A nanobody against a PqqD family protein

A phenylalanine on one of the target's helices stands among leucines, forming a hydrophobic patch next to a run of strand. The target is a PqqD family protein from Calditrichota, possibly a single domain of it, and the binder is a 126-residue nanobody. All structures and binding effects here are predicted by computation, not measured in a laboratory.

Target sequence: MAATHEQRGRSFLAQRPQWNRKWEKGENGLTVILVPKFGNHLLGRWLMARLRNPYYRLRLDEIGSFVWEHCSGDLSVQEIGARLGQRFGDTVEPVYERLDLFLRSLERSKSIVWR

Starting nanobody: QVQLVESGGGLVQAGGSLRLSCAASGRTSSTYIMGWFRQAPGKEREIVGAINSFDGSTYYADSVRGRVTISRDYAQNTVYLQMNSLKPEDTAVYYCAALEFLGSPGNVEPELYDYWGQGTQVTVSS

Computed backbone of the complex, before any changes:
């Protein structure tokens, strides 16, 4: 029960994470987020077009993939956490602390934005 | 907010064994993947293996498969790399790294990892 908070604005639970990166399904059906090696400015786009492998592949596990699938921008953190707890039970407890850590990591990698 | 300190490096003869340790401190509940990387002189840093802290699943690079085991002591917040049948080509600085994502241990790119230790030297003499 650690993570207090942070006072991530007035209401972390009400924020709505939304995809900000391309992604694909891996062979096992789990999410792979495509993180560009270079930026989206003119030089970066030129380099991306020349590289054989322009992306780092960030591979999510089953729990991470489930969270990602719910980051359309339509669901609040609170709603995502409720679905996560329903799907995985005690395995994901404490749900909102772990969700906070994961979503902050996605934000740091620019994989999500907040609505 | 997570600090990683490697230990256990040293000089060992080919065919020998060595166990590296990575002690984690700080907000360790946030480290989902703990990985070991190595960098030999003149080469790029490469993954050795990784463990998912919650389900215990592991990944090992092909170059070390069958010769290494990663394990974790949750009470001590320590991850171990047991290396057996060491070869001169295993000579490198070994780094512990941590990733906060709910990711699989197959995340092999160093650029994805959030926290790094300072490294410990392993030298394997022929």
């Amino acid at each position: 029960m650690a993570a207090t908070h942070e006072q991530r604005g007035r209401s972390f639970l009400a924020q709505r994470p939304q995809w900000n990166r391309k992604w694909e399904k891996g062979e096992n059906g789990l999410t792979v987020i495509l993180v560009p090696k270079f930026g989206n400015h003119l030089l970066g786009r030129w380099l991306m077009a020349r590289l054989r492998n322009p992306y780092y592949r960030l591979r999510l596990d089953e729990i991470g993939s489930f969270v990602w699938e719910h980051c359309s921008g339509d669901l609040s953190v609170q709603e995502i956490g409720a679905r996560l707890g329903q799907r995985f039970g005690d395995t994901v407890e404490p749900v909102y602390e772990r969700l906070d850590l994961f979503l902050r990591s996605l934000e740091r990698s620019k994989s999500i934005v907040w609505r | 907010q997570v600090q990683l300190v490697e230990s256990g490096g040293g000089l060992v003869q080919a065919g020998g064994s060595l166990r590296l340790s990575c002690a984690a401190s700080g907000r360790t509940s946030s480290t989902y993947i703990m990985g070991w990387f190595r960098q030999a002189p003149g080469k790029e840093r490469e993954i050795v293996g990784a463990i998912n802290s919650f389900d215990g699943s592991t990944y090992y690079a092909d170059s070390v498969r069958g010769r290494v085991t990663i394990s974790r002591d949750y009470a001590q917040n320590t991850v171990y790399l047991q290396m057996n049948s060491l070869k001169p080509e295993d000579t490198a600085v070994y780094y512990c790294a941590a990733l906060e994502f709910l990711g699989s241990p197959g995340n092999v790119e160093p650029e994805l990892y959030d926290y790094w230790g300072q490294g410990t030297q392993v030298t394997v003499s022929s």

Numbering is sequential along each chain, not by an antibody scheme. The target's Phe102 lies with Leu58, Leu60 and Leu106, while Tyr56 to Arg59 offer strand contacts. The nanobody binds mostly through CDR3 in the starting model. Mutations are always in the binder, and each step is compared with the best design so far, called the reference.

The first step, S104T, changes a CDR3 serine whose backbone hydrogen-bonds to that of the target's Arg59. It is predicted to be tolerated, with no clear change in affinity. Threonine keeps the bond and meets the target's Asp61, while binder Leu112 loses contact with target Tyr56. A backbone bond probably cares little about an extra methyl group. The reference stays.

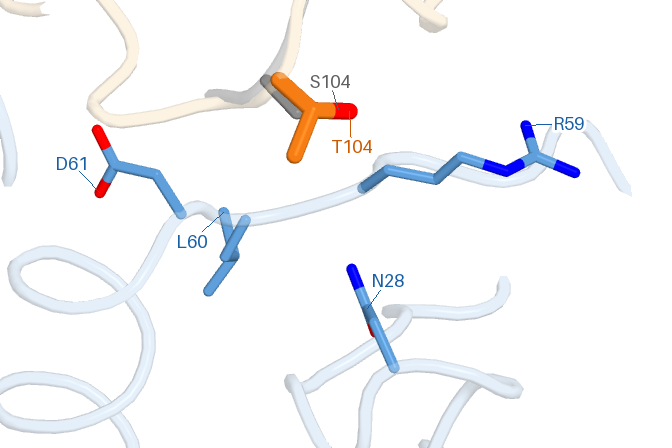
S104T near target Arg59, Leu60 and Asp61, with the old side chain gray, the new one orange and target residues blue. In every panel, a dashed line is a polar contact in that particular model; some don't hold up in repeat predictions, and the text doesn't count them.

G103F replaces a CDR3 glycine that only grazes target residues Arg59 to Asp61. Predicted affinity increases, and this becomes the reference. The ring lies against the target's Leu58, Leu60, Phe102, Ser105 and Leu106. Burying it probably outweighs the polar contacts lost, including the salt bridge from binder Glu100 to target Arg108.

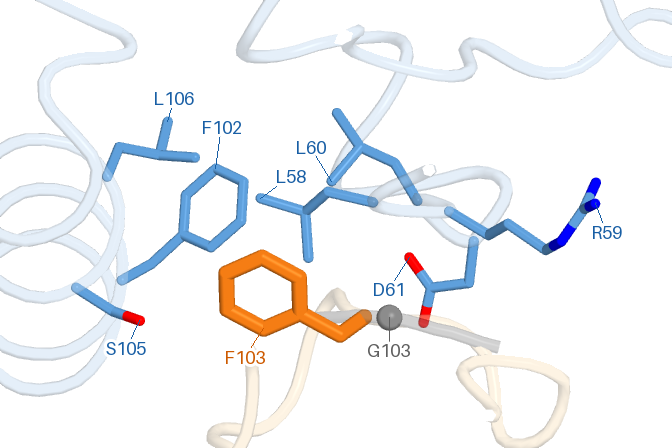
G103F with target Leu58, Leu60, Phe102 and Leu106.

S30W/D114G pairs a CDR1 serine lacking steady contact with a CDR3 aspartate that hydrogen-bonds to target Ser105 and forms a salt bridge with Arg108. The pair is predicted to be very damaging. Tryptophan reaches the target's Pro94, Glu97, Arg98 and Leu101, but glycine holds nothing, and binder Glu109 loses its bond to the backbone of target Arg57. The lost polar contacts may be responsible, though neither mutation is tested alone.

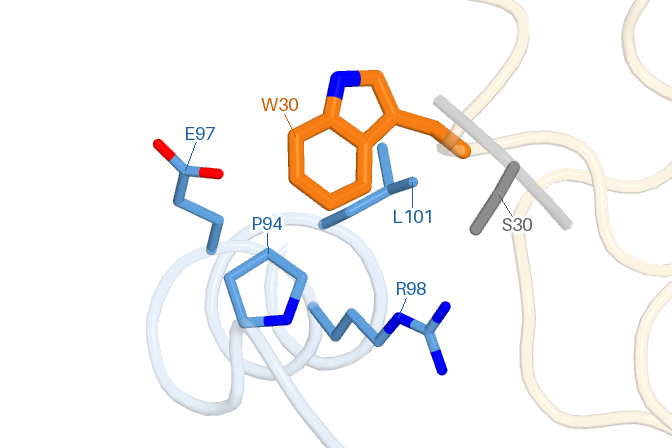
S30W by target Pro94, Glu97, Arg98 and Leu101, with the old binder laid onto the new pose.

P105D changes a CDR3 proline with no lasting target contact. The step is predicted to be advantageous and is carried forward. Asp105 makes a backbone hydrogen bond with target Arg59 and rests against Asp61. Unlike proline, it has a backbone NH and a less restricted conformation, which may matter more than its charge. The pose also shifts. Binder Phe101 now touches the target's Leu58, Phe102, Ser105 and Leu106, while Phe103 moves over to Ile63, Gly64, Arg98 and Phe102, bonding backbone to backbone with Asp61.

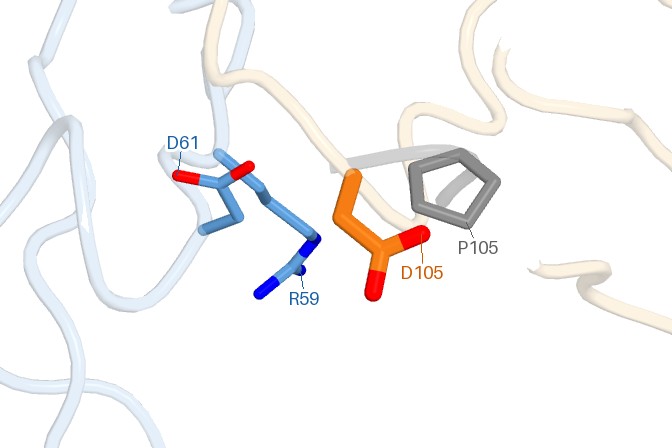
P105D with target Arg59 and Asp61.

F103Y adds a hydroxyl to that relocated ring, beside target Ile63 and Gly64. Predicted affinity decreases sharply. The pose shifts again, with tyrosine returning to the Leu58 and Leu106 patch and hydrogen-bonding to target Ser105, while binder Phe101 loses Leu58 and Ser105. The hydroxyl may fit poorly by Gly64, undoing the arrangement of the two rings.

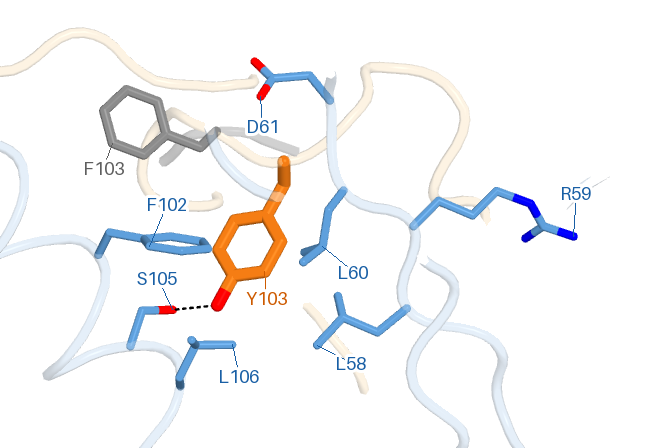
F103Y with target Leu58, Leu60, Phe102, Ser105 and Leu106.

Y32R/F101Y alters a CDR1 tyrosine that brushes target Leu101, along with the ring seated on Leu58, Phe102, Ser105 and Leu106. A large decrease in affinity is predicted. Arg32 sits near the like-charged target Arg98. Tyr101 hydrogen-bonds to the target's Ser109 and Ser105 backbone but leaves Phe102. Charge repulsion, poorer hydrophobic packing or both could be the cause.

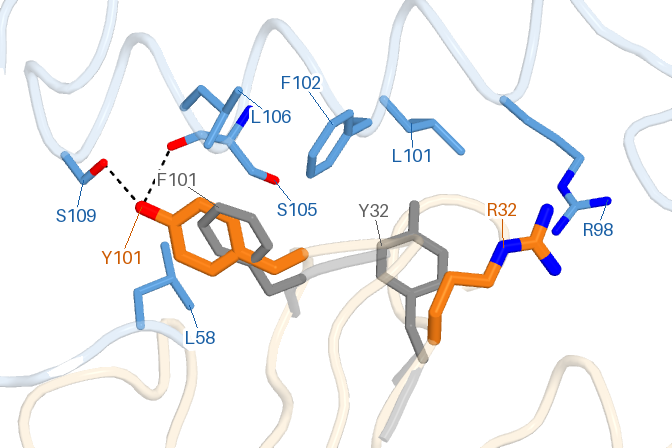
Y32R/F101Y with target Leu58, Arg98, Phe102, Ser105 and Ser109.

F101R/F103M replaces both rings that flank the target's Phe102. This is predicted to be severely damaging, and no reliable binding pose emerges. A charge in a hydrophobic patch and a flexible chain in place of a ring are both plausible costs, but their shares are unknown.

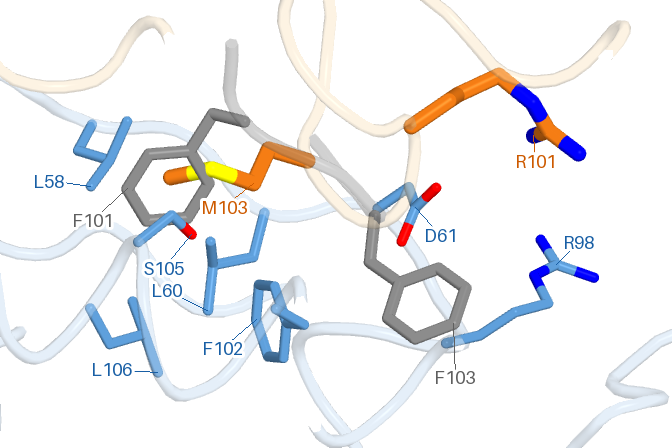
F101R/F103M with target Leu58, Arg98, Phe102 and Leu106.

In G106L/N107D, the CDR3 glycine scarcely reaches target Arg59, whereas the asparagine lies against it and hydrogen-bonds to its backbone. Predicted affinity decreases. The leucine finds no steady partner, and Asp107 nearly loses Arg59 despite the opposite charge. Aspartate lacks asparagine's side-chain hydrogen-bond donor, a possible explanation that this pair cannot confirm.

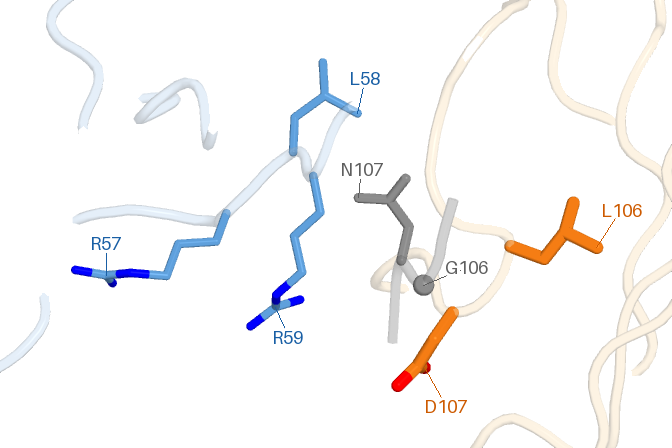
G106L/N107D with target Arg57, Leu58 and Arg59.

F103L changes only the ring that contacts target Ile63, Gly64, Arg98 and Phe102. The predicted loss of affinity is large, and the binder has no dependable placement. Hydrophobicity alone seems insufficient here, and the size and flat shape of phenylalanine probably matter.

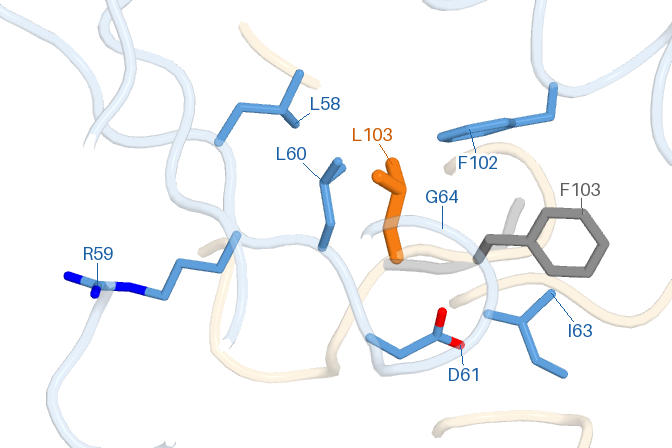
F103L with target Asp61, Ile63, Gly64 and Phe102.

L112F enlarges a CDR3 leucine resting on target Tyr56. It is predicted to be strongly damaging. The ring touches more of the target, reaching Val35, Tyr56, Arg57 and Leu58, yet binder Glu109 loses its bond to the Arg57 backbone. The extra bulk may push the loop off the strand.

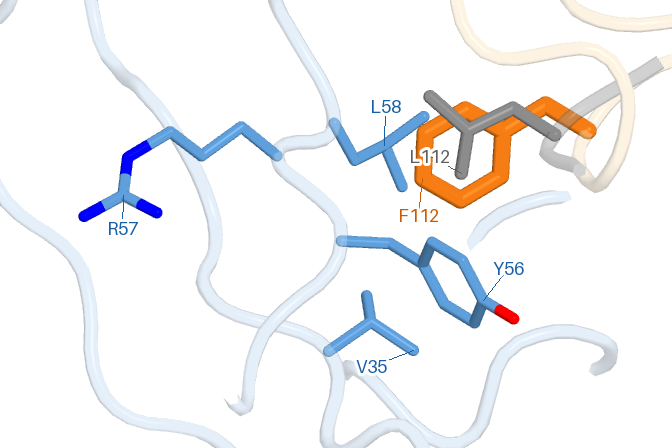
L112F with target Val35, Tyr56, Arg57 and Leu58.

F101H puts a smaller, polar ring in place of the one on target Leu58, Phe102, Ser105 and Leu106. Predicted affinity decreases greatly. Histidine hydrogen-bonds to Ser105 but, like tyrosine at this position, loses Phe102. Polar bonds apparently cannot repay that packing, even with binder Glu100 regaining its salt bridge to target Arg108.

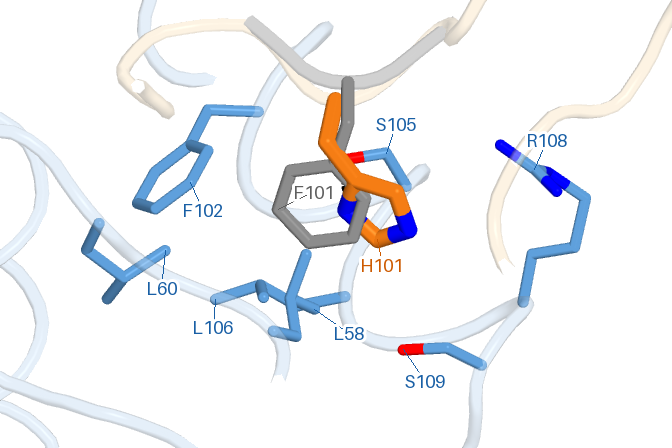
F101H with target Leu58, Phe102, Ser105 and Leu106.

L112D gives a negative charge to the position contacting target Tyr56. The mutation is predicted to be highly damaging, leaving the complex without a trustworthy pose. A carboxylate is probably too costly to strip of water beside the target's Tyr56 and Leu58.

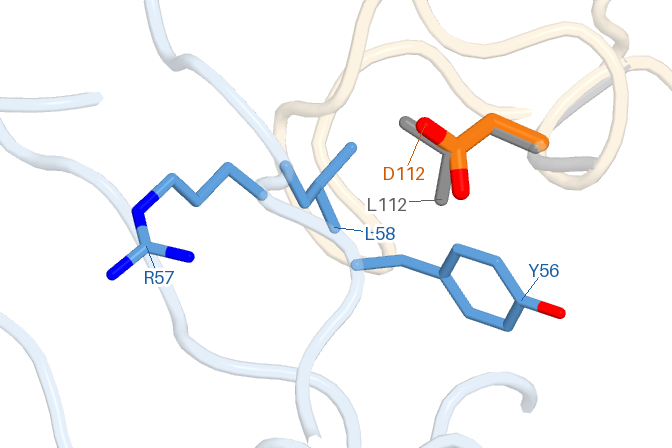
L112D by target Tyr56, Arg57 and Leu58, with the variant laid onto the earlier design's pose.

G106L/L112I combines changes to the glycine at the edge of target Arg59 and the leucine on Tyr56. Predicted affinity increases, making this the reference. Binder Leu106 hardly touches the target, Ile112 settles on Arg57 and Leu58, and binder Asp105 gains contact with Arg59 and Leu60. Isoleucine may fit the strand better, or replacing glycine may steady the loop, and neither can take sole credit. G106L's presence here also points toward N107D as the earlier liability.

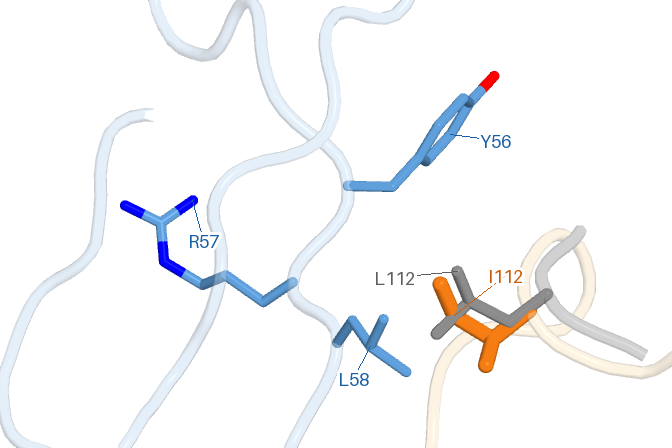
L112I with target Tyr56, Arg57 and Leu58.

F103K/V108R changes the ring by target Ile63, Gly64, Arg98 and Phe102, plus a CDR3 valine that skims Arg59. A steep decrease in affinity is predicted. Lysine retains only Phe102 and loses the backbone bond to Asp61, while the new arginine lies close to target Arg59. Lost packing and repulsion probably both contribute.

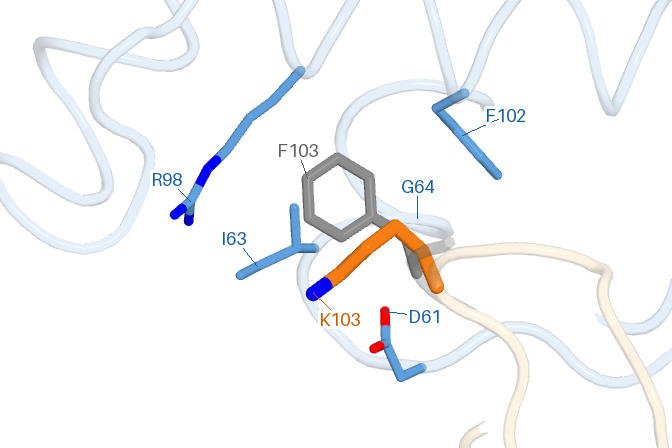
F103K with target Asp61, Ile63, Gly64, Arg98 and Phe102.

L102F/D105Y replaces a CDR3 leucine on target Arg98 and Leu101, and the aspartate lying along Arg59, Leu60 and Asp61. The combination is predicted to be very damaging. With no credible pose, contacts cannot explain the result, though two added rings may crowd the loop.

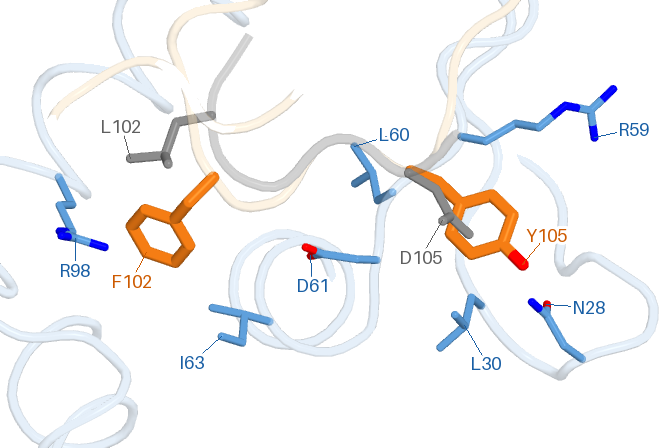
L102F/D105Y with target Arg59, Asp61, Ile63 and Arg98.

The best design carries G103F/P105D/G106L/L112I. Its predicted affinity is far higher than that of the start, and its interface is modelled with confidence.

Final nanobody: QVQLVESGGGLVQAGGSLRLSCAASGRTSSTYIMGWFRQAPGKEREIVGAINSFDGSTYYADSVRGRVTISRDYAQNTVYLQMNSLKPEDTAVYYCAALEFLFSDLNVEPEIYDYWGQGTQVTVSS

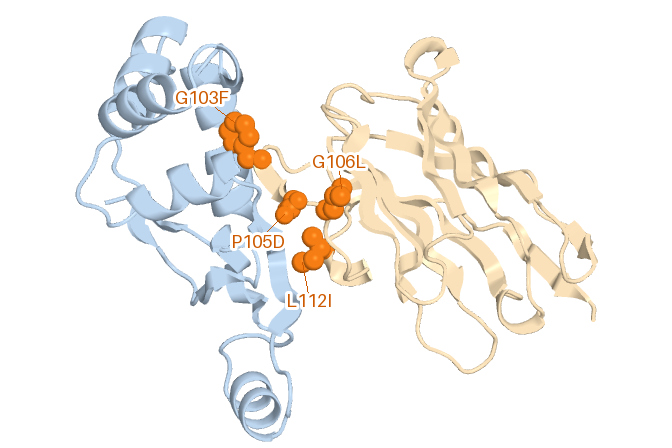
The final complex, with the target pale blue, the binder pale orange and the side chains changed from the start as orange spheres.

The predictions favor two phenylalanines around the target's Phe102. Binder position 101 covers Leu58 and Leu106, and position 103 lies by Ile63, Gly64 and Arg98. Between them, binder Leu102 rests on target Arg98 and Leu101. Histidine at 101, and tyrosine or leucine at 103, each lower predicted affinity sharply on their own.

Along the strand, the predictions favor a loop that bonds to the target's backbone, with binder Phe103 reaching Asp61, Asp105 and Asn107 reaching Arg59, and Glu109 reaching Arg57. Position 105 does better with aspartate than proline, and 104 accepted serine or threonine in the starting pose. Position 112 suits a medium aliphatic side chain near target Tyr56 to Leu58, rather than a phenyl ring or an acid. Positive charges near target Arg59 and Arg98 look best avoided, although they appear only in paired mutations, as does added bulk that gains contacts at the expense of the backbone bonds.